The target was a MarR family protein from Alphaproteobacteria, possibly a single domain of the full protein, and the binder was a nanobody.

Target sequence: MQKKALDGYISYALATAHRSVDMSIKARLKKHGVQLEAWRIMECLNAENHLTMGALAKAVLINPPTLSKLVDRMVSDGLVHRLIAVSDHRQINLLLTDLGRHRMLKIRKDVEDQDEVLIGKLDGREQSVLIDLLFKLSN

Starting nanobody: QLQLVESGGGLVQAGGSMRLSCAASRNIYSFFLGWHRQAPGKQRELVAKIRRKTTYYADSVKGRFTISRDNTKNTVYLQMNSLKVEDTAVYYCAALSFYTLAEYWGQGTQVTVSS

The site was mostly helical. It combined the target's acidic E48, E112, D115, E116 and D132 with the basic R108 and nonpolar surface at C44, I131 and F135. Numbering here is sequential along each chain and follows no antibody scheme. All structures and outcomes were computed by a predictive model, not measured. The starting nanobody served as the first lead.

## Round 1: Y29W/T54L

In the binder's CDR1, Y29 lay against target R108 and E112 and hydrogen-bonded to E112. In CDR2, T54 touched target Q127 and S128 and hydrogen-bonded to Q127. The Y29W/T54L form was predicted to grip the target less tightly and was dropped. It could not be placed reliably. Both replacements removed a hydroxyl and added bulk, so either might have been responsible.

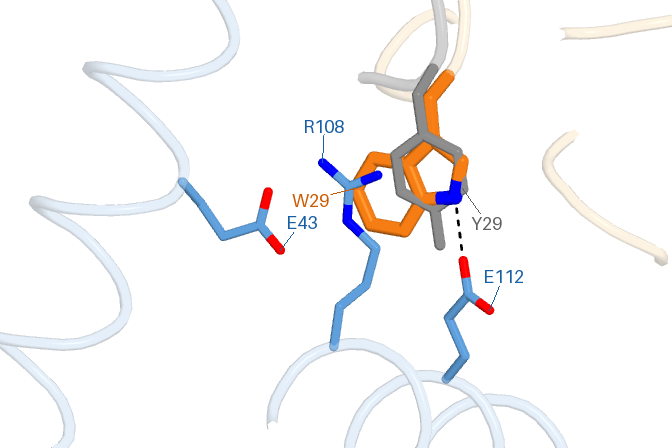
Y29W beside target E43, R108 and E112, with the old side chain gray, the new one orange and target residues blue. These views use one predicted model apiece and draw its polar contacts as dashes; the text follows the consensus of the predictions, so the two can differ.

## Round 2: Y29H/Y56D

Binder Y29 contacted target R108 and E112, while Y56 in CDR2 only grazed target S128. Once Y29H/Y56D was made, the predicted interaction was strengthened, and this became the current lead. H29 hydrogen-bonded to both R108 and E112, and D56 hydrogen-bonded to S128 despite lying near the like charge of target D132. Histidine can both donate and accept hydrogen bonds, which plausibly suited an arginine beside a glutamate, but neither replacement was tested alone.

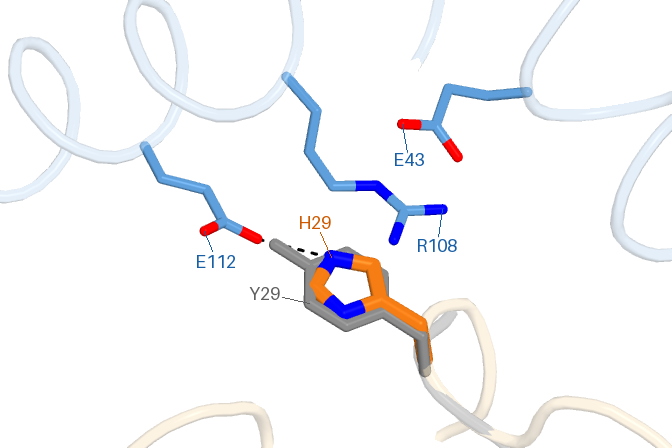
Y29H beside target E43, R108 and E112.

## Round 3: R52N/T54E

In CDR2, binder R52 formed salt bridges with target E112 and D115, and T54 met target Q127 and S128. The R52N/T54E variant was predicted to perform far worse than the current lead and was discarded. No dependable binding geometry emerged. Removing a positive charge and adding a negative one probably suited this acidic surface poorly.

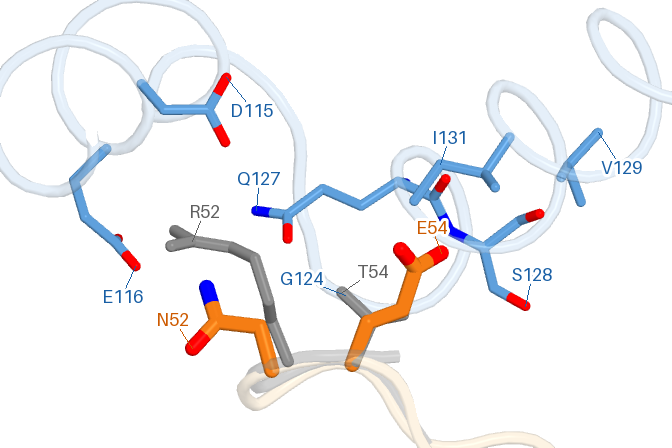
R52N/T54E laid onto the earlier design's pose, with target D115, E116, Q127 and S128 among the residues drawn.

## Round 4: F31Y

Binder F31 in CDR1 brushed target A47 and E48. F31Y gave essentially no change in predicted binding and was not kept. The new hydroxyl hydrogen-bonded to the backbone of A47, while binder T54 lost its packing against target Q127. The gain and loss may have offset each other.

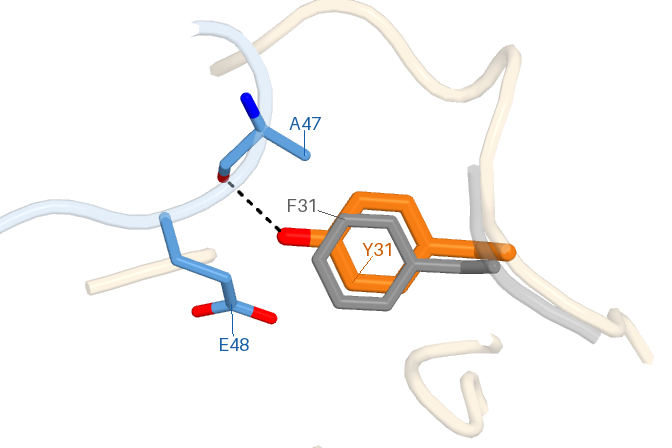
F31Y beside target A47 and E48.

## Round 5: H29R

Binder H29 hydrogen-bonded to target R108 and E112. The H29R form was predicted to grip the target far less tightly, so histidine stayed. The complex was too uncertain to assign contacts. Although arginine could in principle pair with E112, its positive charge was probably unwelcome next to R108.

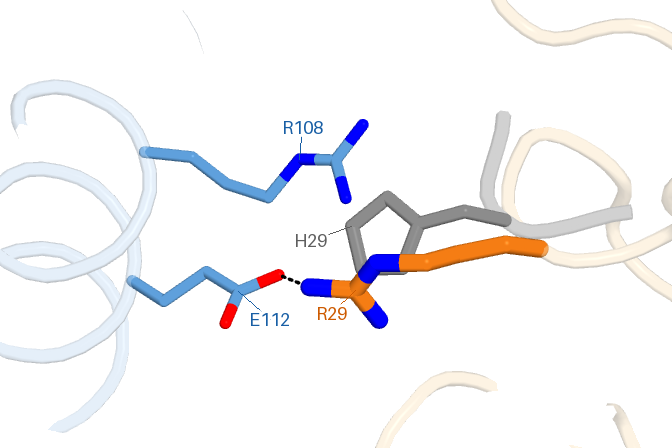
H29R with target R108 and E112.

## Round 6: Y99F

In CDR3, binder Y99 rested against target E43 and C44. Once Y99F was made, the predicted interaction was about the same as in the current lead, which stood. F99 kept those contacts and reached target A59, while binder T100 lost its hydrogen bond to target E48. The tyrosine hydroxyl appeared dispensable, suggesting that this position mainly supplied packing.

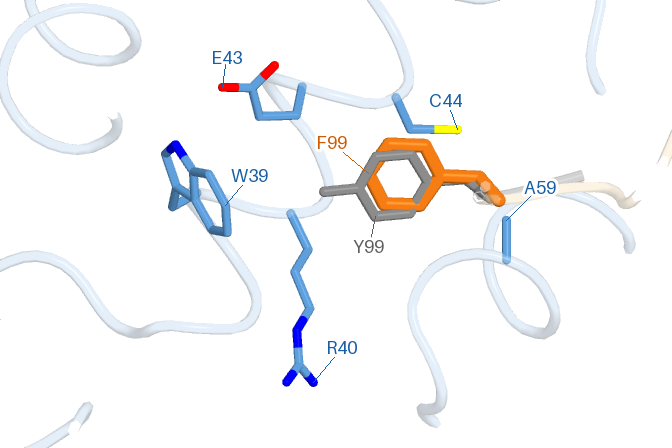
Y99F among target W39, R40, E43, C44 and A59.

## Round 7: R52Y

Binder R52 paired with the carboxylates of target E112 and D115. Against the target, the R52Y variant was predicted to perform worse than the current lead and was set aside. Its placement was uncertain. A neutral ring cannot form arginine's salt bridges, and their loss was the likely cost.

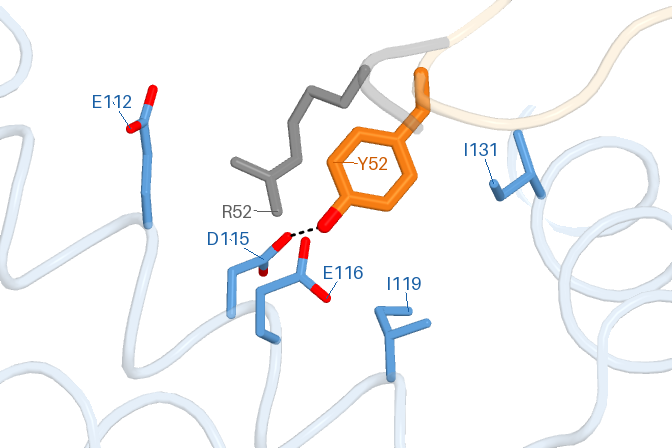
R52Y near target E112, D115, E116, I119 and I131.

## Round 8: S30D/R51N

Binder S30 in CDR1 lightly touched target E43 and A47. R51 in CDR2 lay along target I131 and formed a salt bridge with target D132. S30D/R51N gave a far worse binder in the prediction and was dropped. No trustworthy arrangement was found. Repulsion between D30 and target E43, loss of the R51 salt bridge, or both could have contributed.

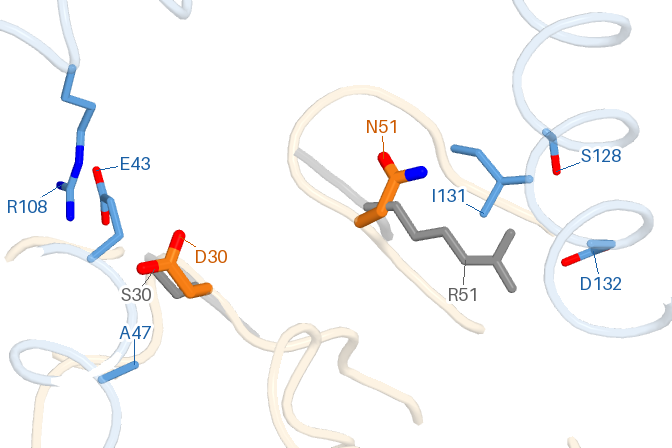
S30D/R51N with target E43, A47, R108, S128, I131 and D132.

## Round 9: S30T

Binder S30 made only glancing contact with target E43 and A47. The S30T form was predicted to grip the target less tightly and was not retained. T30 skimmed the same residues. Elsewhere, binder R26 gained packing against target E48, and binder Y99 lost it against E43. The extra methyl may have nudged the loops, but the contacts did not clearly explain the decline.

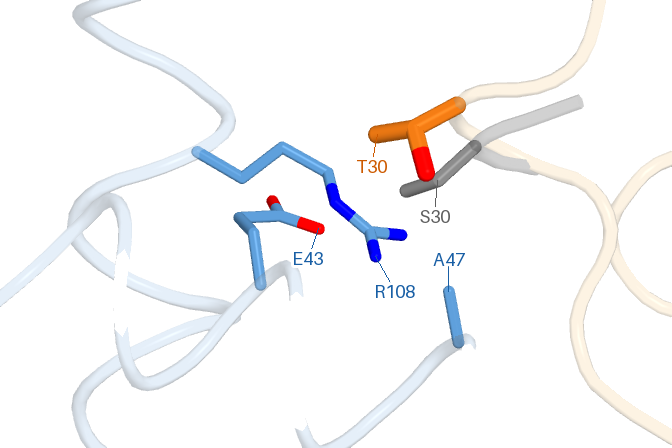
S30T near target E43, A47 and R108.

## Round 10: H29F/D56S

Binder H29 bridged target R108 and E112, and D56 hydrogen-bonded to target S128 close to target D132. Once H29F/D56S was made, the predicted interaction was undermined, and the current lead stayed. New contacts could not be read with confidence. Phenylalanine lacks histidine's hydrogen-bonding nitrogens, a plausible cost, though its effect could not be separated from that of D56S.

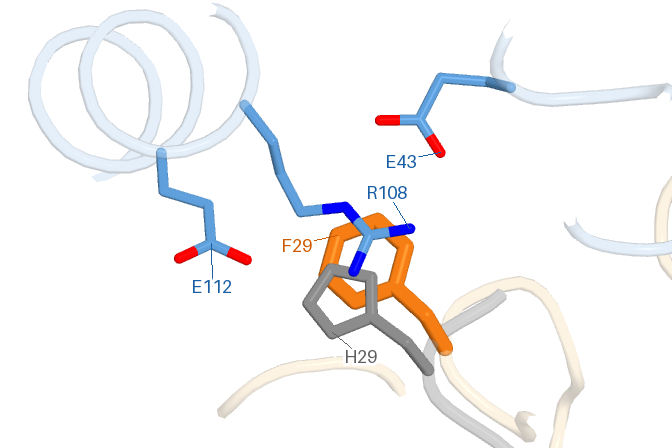
H29F beside target E43, R108 and E112.

## Round 11: H29K

Binder H29 leaned on target R108 and hydrogen-bonded to it and to E112. The H29K variant was predicted to perform far worse than the current lead and was rejected. It had no reliable bound position. Lysine echoed arginine, supporting the inference that a long, positive side chain was poorly tolerated beside R108.

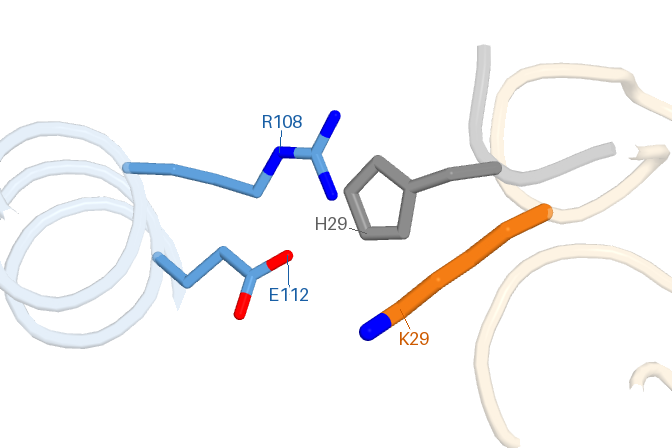
H29K with target R108 and E112.

## Round 12: R26Y/R51I

Binder R26 in CDR1 grazed target A47, E48 and N49, while R51 contacted target I131 and paired with target D132. R26Y/R51I brought no appreciable change in predicted binding and was not adopted. Y26 remained peripheral, I51 kept the I131 contact without the salt bridge, and binder T100 lost its hydrogen bond to E48. Nonpolar packing may have been enough at position 51 in this pose, unless R26Y masked a loss.

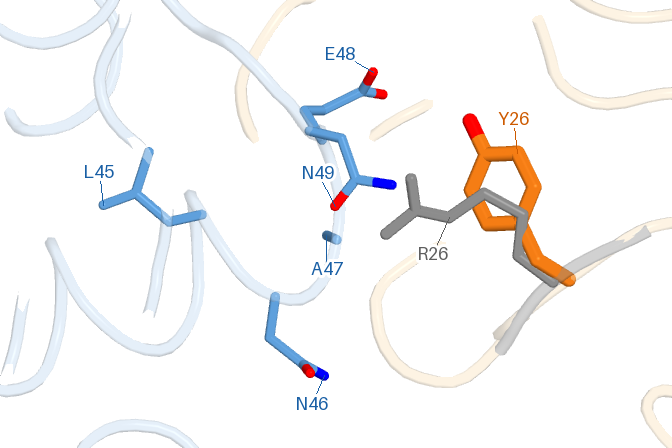
R26Y alongside target L45, N46, A47, E48 and N49.

## Round 13: R52Y/T55Q

Binder R52 formed salt bridges with target E112 and D115, whereas T55, also in CDR2, had no consistent target contact. The R52Y/T55Q form was predicted to grip the target less tightly and was dropped. Y52 merely rested against D115, Q55 found no lasting partner, and binder T54 lost its packing against target Q127. Since R52Y alone had also fared worse, the missing salt bridges were the simplest explanation.

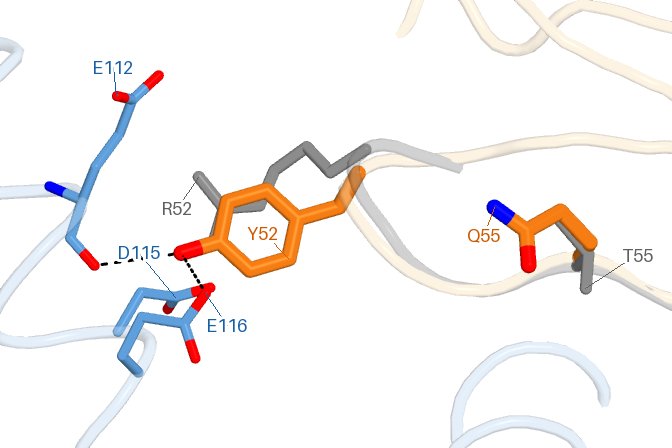
R52Y/T55Q with target E112, D115 and E116.

## Round 14: H29V

The ring of binder H29 linked target R108 and E112. Once H29V was made, the modelled interaction was weakened, and histidine was retained. The binding geometry was unresolved. Valine is short and nonpolar, so it presumably gave up the hydrogen bonds, though without the charge repulsion suspected for arginine and lysine.

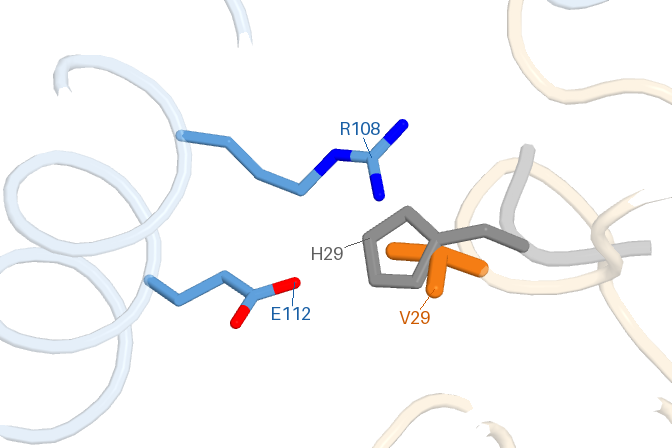
H29V with target R108 and E112.

## Round 15: T100V

In CDR3, binder T100 sat against target E48 and hydrogen-bonded to it. The T100V variant was predicted to perform better than the current lead and replaced it. V100 had no persistent target contact, and the nanobody shifted. Binder R51 gained salt bridges with target D115 and E116, and binder D56 reached target G124. In exchange, R51 lost its packing against target I131, binder K53 its salt bridge with E116, and binder T54 its packing against target S128. Releasing E48 may have let CDR2 settle more favorably, which would make the benefit indirect.

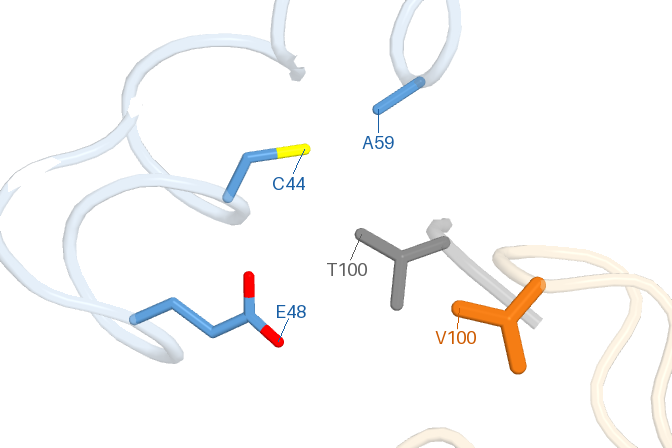
T100V near target C44, E48 and A59.

## Round 16: T55S

Binder T55 now just reached target G124. T55S left predicted binding essentially unchanged and was not carried forward. S55 made the same faint contact, and binder K62 no longer lay near the like charge of target R125. The threonine methyl seemed to matter little at this edge of the interface.

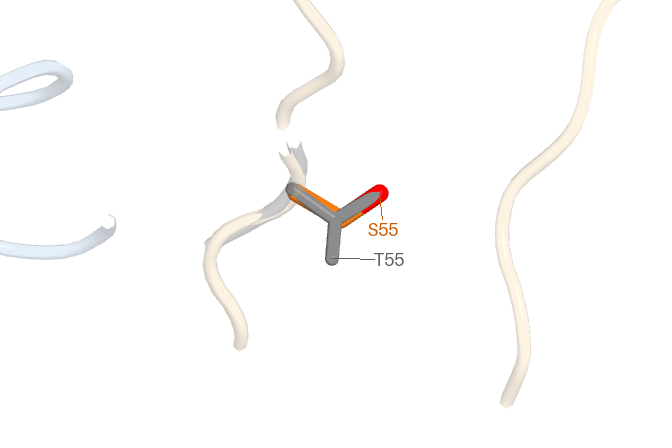
T55S, with no target residue close enough to be drawn.

## Round 17: Y99M

Binder Y99 lay against target C44 and A59. The Y99M form was predicted to grip the target more tightly and became the current lead. M99 touched the same residues, and the close approach of binder K62 to target R125 disappeared, although that had also happened with T55S without benefit. Flexible methionine may have fitted this small nonpolar patch better than a rigid ring, but the contacts alone did not explain the gain.

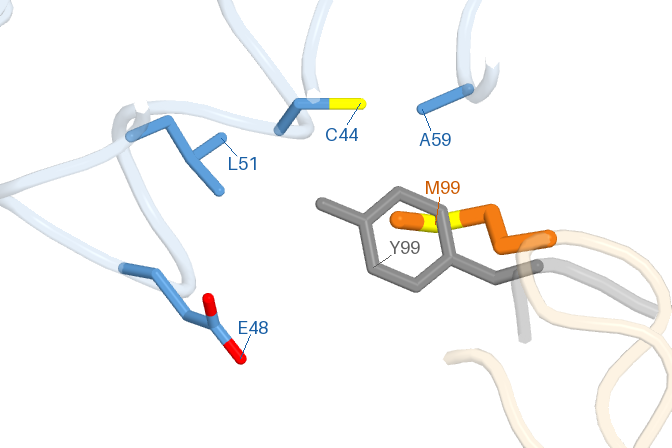
Y99M among target C44, E48, L51 and A59.

## Round 18: F32Y

In CDR1, binder F32 rested on target I131. Once F32Y was made, the predicted interaction was preserved at about the level of the current lead, which was kept. Y32 still met I131. Binder R26 gained a hydrogen bond to the backbone of target A47, binder H29 gained one to target R108, and binder R52 added packing against target D115. These additions brought no evident benefit, and either ring seemed adequate for covering I131.

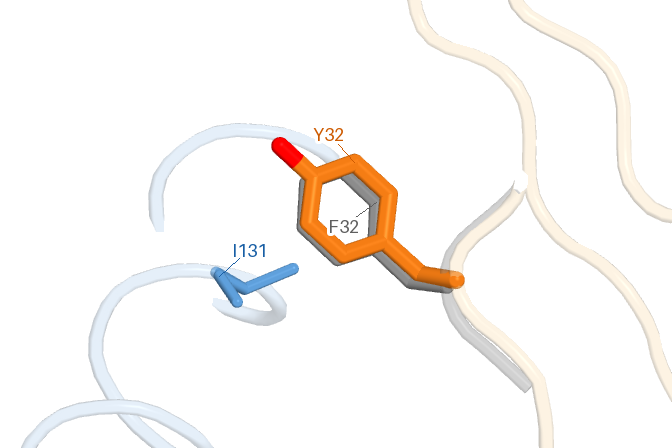
F32Y beside target I131.

## The final design

The best design was the lead from round 17, carrying Y29H/Y56D/Y99M/T100V. It was predicted to bind far better than the starting nanobody, and its interface was modelled with moderate confidence.

Final nanobody: QLQLVESGGGLVQAGGSMRLSCAASRNIHSFFLGWHRQAPGKQRELVAKIRRKTTDYADSVKGRFTISRDNTKNTVYLQMNSLKVEDTAVYYCAALSFMVLAEYWGQGTQVTVSS

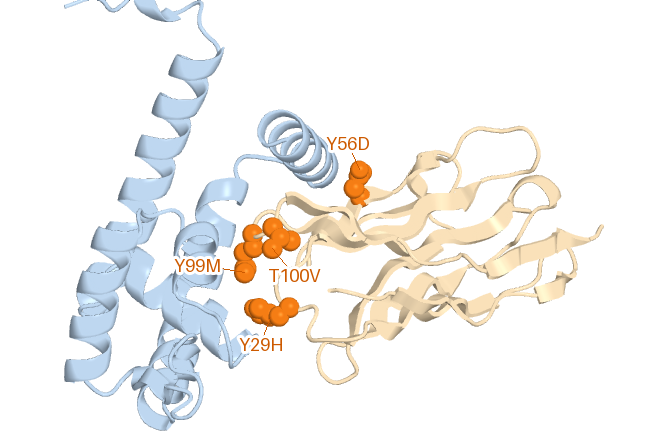
The whole final complex, with the target pale blue, the binder pale orange and the side chains that differ from the start as orange spheres.

## What this target wants from a binder

The predictions favored positive CDR2 side chains facing the target's acidic helices. In the final model, binder R51 and R52 paired with target D115 and E116, and binder K49 with target D132. The case for arginine was strongest at 52, since 51 accepted isoleucine in one paired replacement. The charges were reversed at target R125, which paired with binder D56 and framework D59.

At binder position 29, the predictions favored a compact ring able to donate and accept hydrogen bonds beside target R108 and E112. Histidine arrived together with D56, and every variant that replaced it fared worse.

Nonpolar binder side chains carried much of the remaining interface, with F32, L96 and F98 covering the target's I131, L134 and F135 patch. Methionine was favored at binder position 99, against target C44 and A59, and valine over threonine at 100, even at the price of a hydrogen bond.

The predictions argued most strongly against arginine or lysine at binder position 29, and against paired replacements that removed a CDR2 arginine while adding an acid. They also disfavored valine at 29, threonine at 30 and tyrosine at 52. Extra hydroxyls at 31 and 32 offered no predicted advantage, even when new hydrogen bonds appeared.